The target was a LuxR C-terminal-related transcriptional regulator from Vibrio nigripulchritudo, possibly just one domain of the protein. The site was a largely helical surface, with a long hydrophobic stretch bordered by polar and basic side chains.

Target sequence: MLLKFKTSRLEMQNHQLSPFKGVFPELTEKQFSVLHRYAIGGTVLSIASELACSQDNVRAHLNASKNKLEVANNHELRTVYLTRVMCLVASHLCI

Starting binder, a minibinder of 93 residues: MSEAAETLEELLDLAQELLDAFVERAEEYEDDEERYARYASIAFILGDVINALKYYISYPEDEDSEEYSEALAEIREMLDAVIREFLGEEEDD

Folding the sequences together gives this model.
């Protein structure tokens, strides 16, 4: 049970090719990778470190994501992430 | 104190209950690769949701936004629907 959760998180590095990306067809792979980390509490600094890119690059991706998802601010960017991934949960449960 | 903050804590509690339930369900289906993968994927998604909600509780940026309040209400409806369909009925069968 604890191993299954950890294993699922670690071995499912396929979130780059995962169904999570599929609910954000507007975004590039890089934009999605940035959005995902940002939505779960990542900072611009930590995301830049994890993705091996500059902080300005991370900020540019977040701005592009806001434009593509038609949200006004980073707060809405995070909540749109939640609402879309919850739709994926419903899809897995056929409800 | 705010209505949004109370909602966030309720959402976090619901999401944690669901995560535990789907981990348990995945264990029941260890020999069924398809069902195991489905329930494990749901648990993984709920982990993302839980982490995001913890962040919002710790760092409330704009509690008065109508868009924010509407998004939280939508997430709450989704979580309630999952609870009714999965926990309310599947505990029998």

The binder initially laid its second and third helices against the target's Phe20, Ile40, Leu82, Met86 and Leu93, with hydrogen bonds to the target's His36, Arg78, Thr79 and Tyr81. All structures and outcomes here are computed predictions, untested by experiment. Each step made substitutions in the parent, the best binder up to that point, and was compared with it.

The first step, Glu30Gln + Arg38Gln + Tyr39Lys + Asn51Tyr, left predicted binding much weaker. Binder Arg38 had rested against the target's His92 and binder Asn51 against its Ile40, while the other two positions had no steady contact. The variant could not be placed reliably, so no single substitution could be blamed.

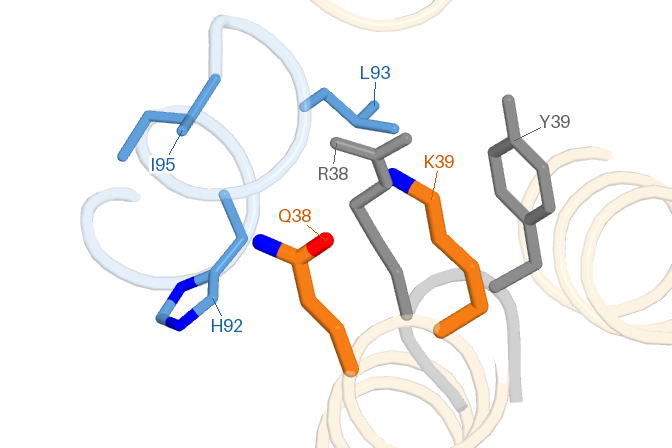
Tyr39Lys and Arg38Gln near the target's His92, Leu93 and Ile95, with old side chains in gray, new ones in orange and target residues in blue. These views use one predicted model apiece and draw its polar contacts as dashes; a bond that most other predictions lack is treated as absent in the text.

Glu85Ile was expected to hurt badly. This glutamate in the third helix had only grazed the target's Ile95. An isoleucine might seem a better neighbor for it, yet no dependable complex emerged, and so slight a contact did not explain the loss.

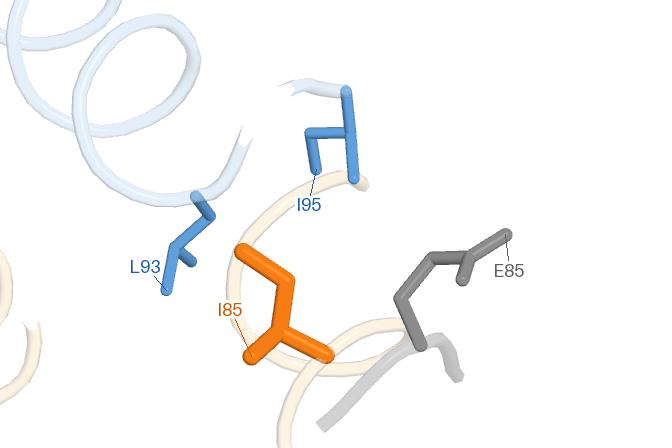
Glu85Ile beside the target's Leu93 and Ile95, with the variant laid onto the parent's pose.

With Phe86Trp, predicted binding was weaker. The phenylalanine had lain against the target's Leu93. The larger indole may have been hard to accommodate there, although the variant's placement was too uncertain to show it.

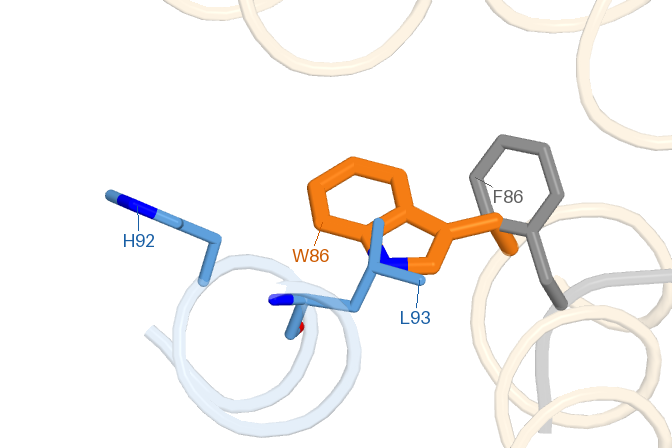
Phe86Trp with the target's His92 and Leu93.

Leu19Phe + Glu27Asp + Arg38Glu + Glu67Gln was expected to reduce affinity. In the parent, Leu19 had no steady contact, Glu27 touched the target's Met1, Arg38 its His92, and Glu67 sat close to its Glu76. Neutralizing position 67 should have eased that repulsion, but any benefit was hidden in a combination that had no well-defined binding mode.

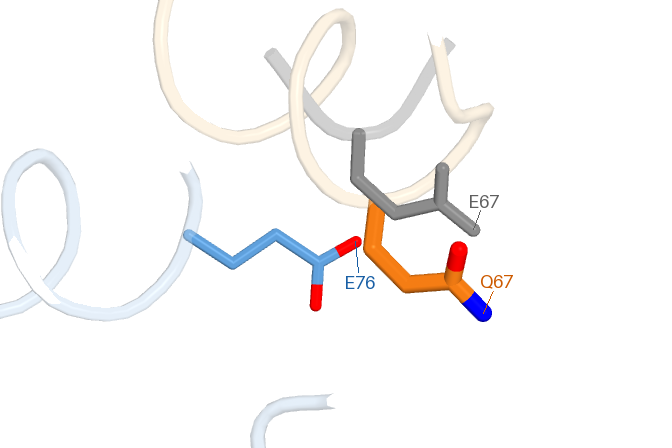
Glu67Gln next to the target's Glu76.

Tyr36His + Asn51Lys + Tyr59Glu + Leu79Val made predicted binding much stronger. Binder position 36 stayed without a steady partner. Lys51 lay against the target's Ile40, as the asparagine had, and Val79 kept the leucine's contact with the target's Met86. The new interaction came from the loop between the second and third helices, where Glu59 made a backbone hydrogen bond to the target's Arg78; the tyrosine had held no steady contact.

The whole binder also shifted. Its Leu46 picked up the target's Val89, its Val49 and Ala52 moved from the target's Leu82 to Val85 and Tyr81 respectively, and its Ile45 let go of that valine. An acidic loop beside an arginine made chemical sense, as did lysine's long aliphatic stem beside an isoleucine, but the credit could not be divided. This variant became the parent, carrying all four substitutions forward.

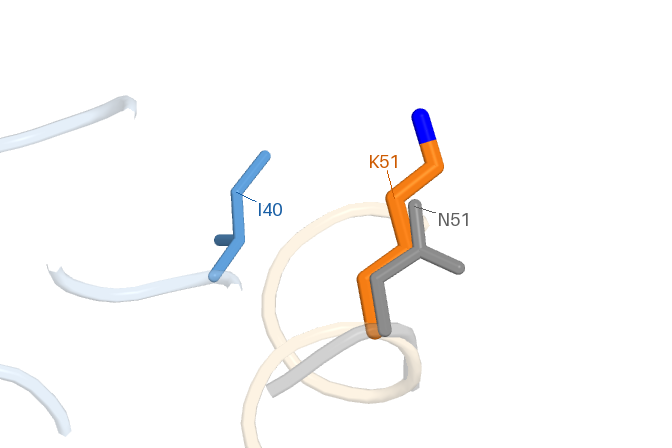
Asn51Lys beside the target's Ile40.

Tyr55Lys was expected to reduce affinity sharply. The tyrosine, in the second helix, had covered the target's Ile40 and Gly41. Lysine kept the glycine contact but left the isoleucine and brought a positive charge up against the target's Arg78. Binder Glu59 traded its backbone bond to that arginine for a salt bridge, and binder Tyr56 lost its hydrogen bond to the backbone of the target's Ala39. Charge repulsion and the loss of a broad ring were the likely costs.

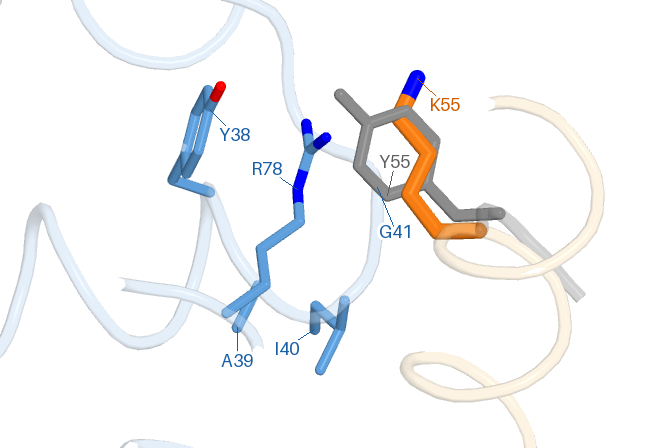
Tyr55Lys among the target's Tyr38, Ala39, Ile40, Gly41 and Arg78.

Predicted binding was weaker with Glu61Trp. In the parent, this loop glutamate hydrogen-bonded to the target's Asn74, lay against its His75 and Arg78, and formed a salt bridge with the arginine. Tryptophan retained only the histidine contact, and the backbone bond from binder Glu59 disappeared too. Binder Tyr55 gained a hydrogen bond to the arginine, but that apparently could not replace a well-placed carboxylate.

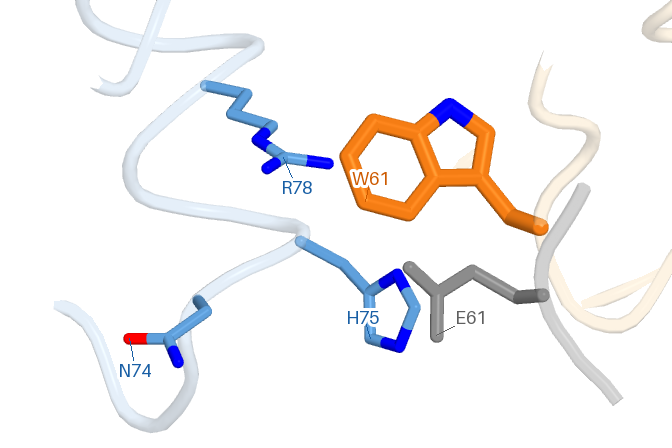
Glu61Trp with the target's Asn74, His75 and Arg78.

Asp48Glu was expected to enhance affinity. Both acids, in the middle of the second helix, touched the target's Phe20 and His36 and hydrogen-bonded to the histidine, so the contacts alone did not explain the gain. The extra methylene may have let the carboxylate reach its partner more comfortably. Glu48 was kept, and this design became the parent.

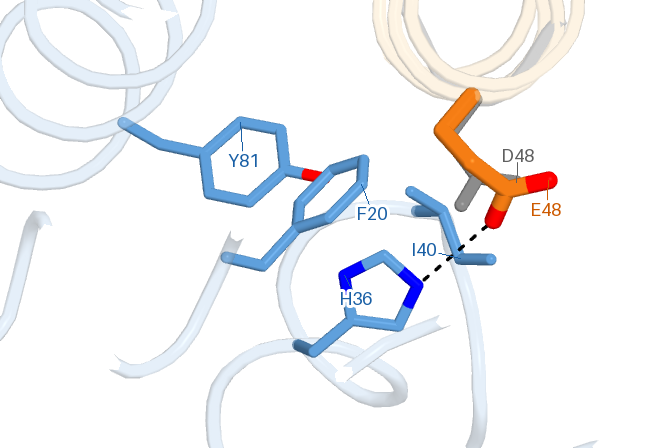
Asp48Glu among the target's Phe20, His36, Ile40 and Tyr81.

Phe86Ser left predicted binding essentially unchanged. By now the phenylalanine only brushed the target's Leu93, and serine did the same; elsewhere, binder Glu61 lost its packing against the target's Arg78. The ring seemed dispensable in this pose, even though enlarging it in the starting design had been unfavorable. The parent kept Phe86.

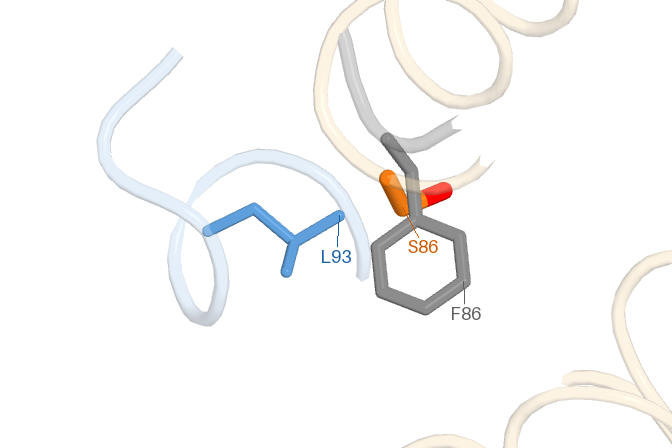
Phe86Ser near the target's Leu93.

Glu48Ile + Ala71Ser + Leu72Thr + Met78Trp was expected to hurt considerably, and no credible complex was obtained. Isoleucine could not supply Glu48's hydrogen bond to the target's His36. Binder Ala71 and Leu72, both against the target's Thr79, became more polar, and a rigid ring replaced the methionine that had fitted against the target's Met86 and Cys87. Any of these could have contributed.

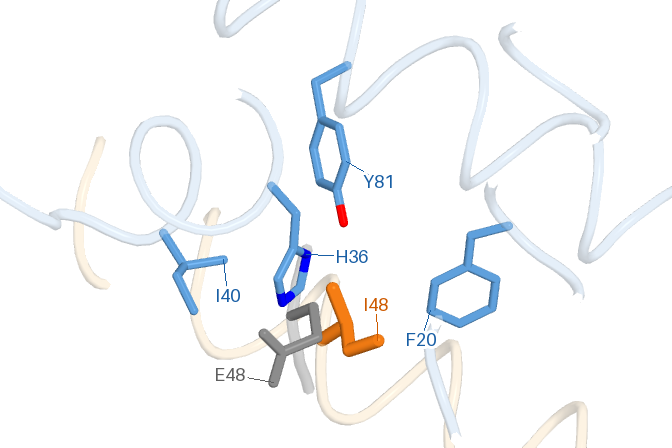
Glu48Ile with the target's Phe20, His36, Ile40 and Tyr81.

For Glu61Lys + Glu63Gln + Asp64Arg + Ala71Leu, predicted binding was far weaker. Lys61 had no steady partner, forfeiting the glutamate's bonds to the target's Asn74 and Arg78. Binder Gln63 settled more closely on the target's His75, Arg64 lost the aspartate's faint contact with it, and Leu71 stayed on the target's Thr79. Removing three acids and adding two bases probably suited this basic patch poorly, consistent with the earlier loss of Glu61 alone.

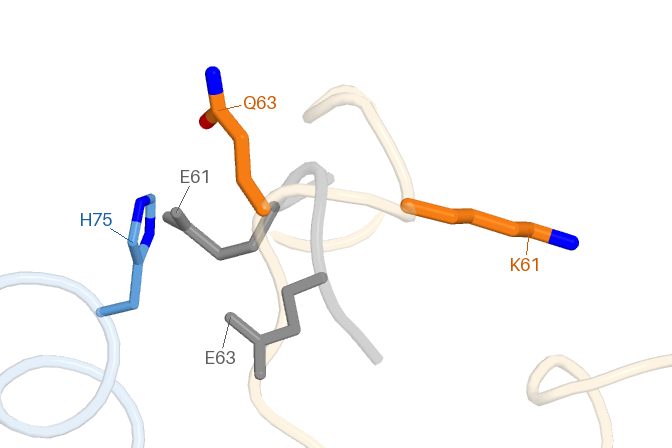
Glu61Lys and Glu63Gln near the target's His75, with the parent laid onto the new pose.

A large drop in affinity was expected from Arg38Leu + Glu59Met + Glu61Leu + Met78Phe. Both loop glutamates that had engaged the target's Arg78 became hydrophobic, while the side chains facing its His92 and its Met86 and Cys87 also changed. The binder's position could not be established. Losing the acidic loop was a plausible cause, though it was not isolated.

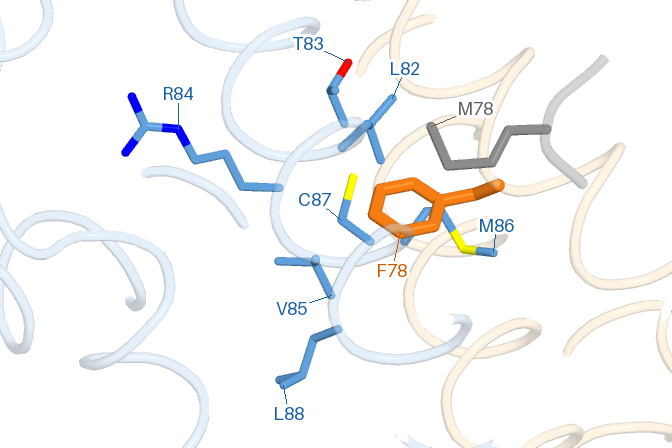
Met78Phe beside the target's Leu82 through Leu88, including Met86 and Cys87, with the variant laid onto the parent's pose.

Glu67Pro made predicted binding much weaker. Neither residue steadily touched the target in this pose, yet the nearby loop rearranged. Binder Glu61 lost its hydrogen bond to the target's Asn74 and its packing on Arg78, and binder Glu59 swapped its backbone bond to the arginine for a salt bridge. Proline probably disturbed the early part of the third helix, and with it the presentation of the loop.

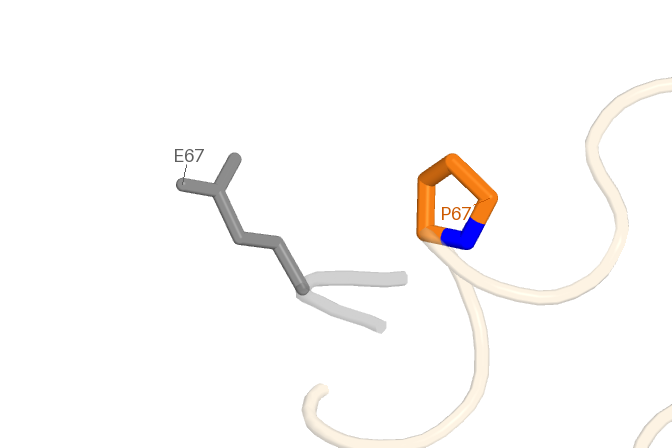
Glu67Pro, with no target residue near enough to be drawn.

Ala52Glu + Glu61Asp + Val79Ala + Val82Glu was expected to hurt severely, and the complex was poorly defined. Binder Ala52 had sat against the target's Tyr81, and binder Val82 at the fringe of its Met86, Val89, Leu93 and Ile95, so both new glutamates were aimed at largely nonpolar surface. The other substitutions shortened the side chains reaching the target's Arg78 and Met86. Their separate costs remained unknown.

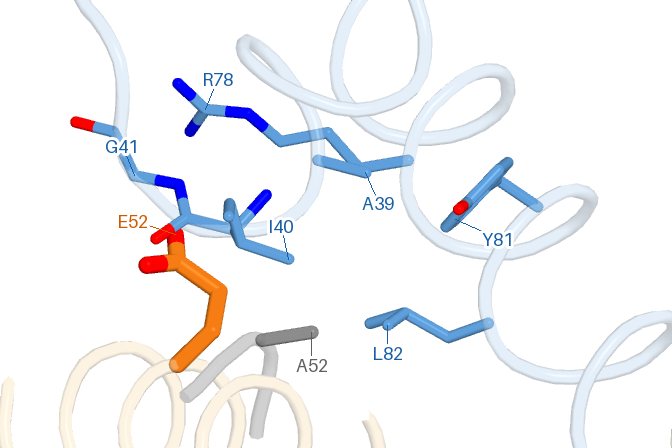
Ala52Glu surrounded by the target's Ala39, Ile40, Gly41, Arg78, Tyr81 and Leu82.

With Tyr68Leu, predicted binding was far weaker. The tyrosine in the third helix had spanned the target's His75 and Thr79, whereas leucine scarcely reached the threonine. Binder Glu61 again lost its bond to the target's Asn74, and binder Tyr56 came off the target's Leu82. A few contacts formed elsewhere, but the ring appeared to be needed both to cover its own patch and to steady its neighbors.

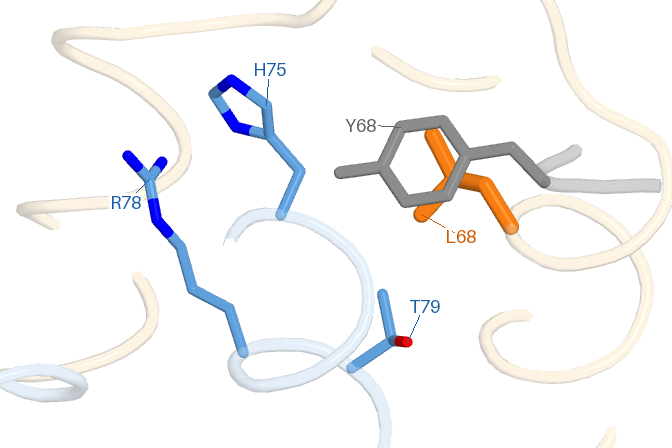
Tyr68Leu with the target's His75, Arg78 and Thr79.

Ala52Gly + Tyr55His + Tyr56Arg + Glu74Arg was expected to reduce affinity. Gly52 gave up the alanine's contact with the target's Tyr81, and His55 kept the target's Gly41 but not its Ile40. Binder Tyr56 had bonded to the backbone of the target's Ala39 and lain on its Arg78 and Leu82; arginine bonded to its His75 instead. Binder Arg74 just brushed the target's Glu76. The pose shifted, bringing the first helix onto the target's Met86 and Leu93 while the second lost contacts with its Phe20, Leu88 and Leu93, apparently a poor exchange.

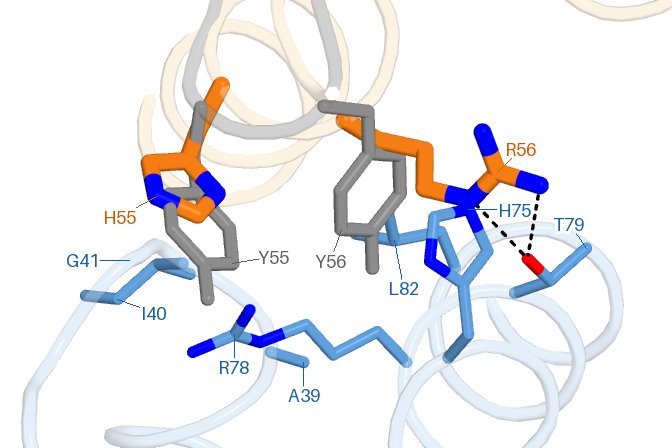
Tyr56Arg and Tyr55His near the target's Ala39, Ile40, Gly41, His75, Arg78 and Leu82.

Predicted binding was much weaker after Arg38Leu + Ile42Asn + Tyr56Gln + Ala71Gln. Leu38 still touched the target's His92, and Asn42 gained a hydrogen bond to that histidine but lost the isoleucine's contact with the target's Leu93. Gln56 left the target's Ala39 and Leu82 to bond to the backbone of its His75, and Gln71 moved from the target's Thr79 to its Glu76. Again the pose shifted and the first helix came in, while binder Phe44 and Glu48 left the target's Phe20. The new polar contacts seemingly did not repay the lost hydrophobic packing.

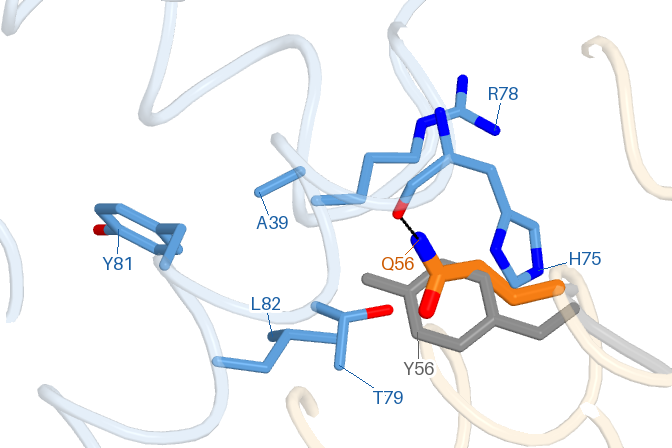
Tyr56Gln with the target's Ala39, His75, Arg78, Thr79, Tyr81 and Leu82.

The best design overall carried Tyr36His + Asp48Glu + Asn51Lys + Tyr59Glu + Leu79Val. Its interface was modelled with confidence, and its predicted binding was much stronger than that of the starting binder.

Final sequence: MSEAAETLEELLDLAQELLDAFVERAEEYEDDEERHARYASIAFILGEVIKALKYYISEPEDEDSEEYSEALAEIREMVDAVIREFLGEEEDD

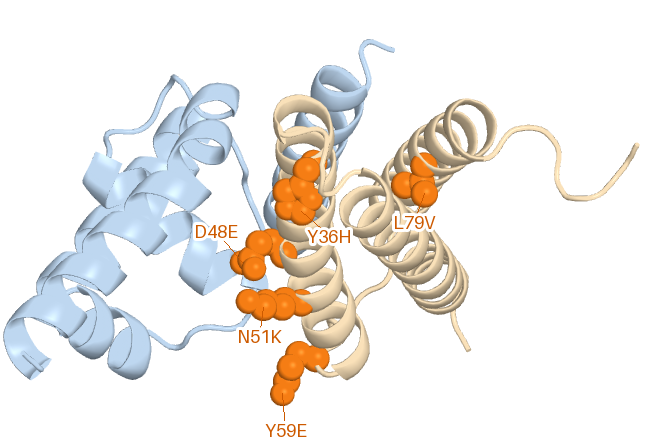
The whole final complex, with the target in pale blue, the binder in pale orange and the side chains that differ from the start as orange spheres.

For this target, the predictions favored a binder with a nonpolar second-helix face: Ile42, Phe44, Ile45, Leu46, Val49, Ala52 and Leu53, spread over the target's Phe20 and its helix from Tyr81 to Leu93. Binder Ile75, Met78 and Val79 extended that cover around the target's Leu82 and Met86. Most of these positions were never varied alone, so their case rested mainly on the modelled contacts.

Single substitutions gave firmer support to glutamate over aspartate at binder position 48, facing the target's His36, and to glutamate at 61, facing its Asn74 and Arg78. They also supported tyrosine at binder position 55, over the target's Ile40 and Gly41, and at 68, over its His75 and Thr79. Binder Lys51, Tyr56 and Glu59 belonged to the favored arrangement but were tested only in combinations, while position 86 tolerated serine. The predictions argued against positive charge near the target's Arg78, against trading the interface tyrosines for smaller side chains, and against proline at binder position 67, isoleucine at 85 or tryptophan at 86.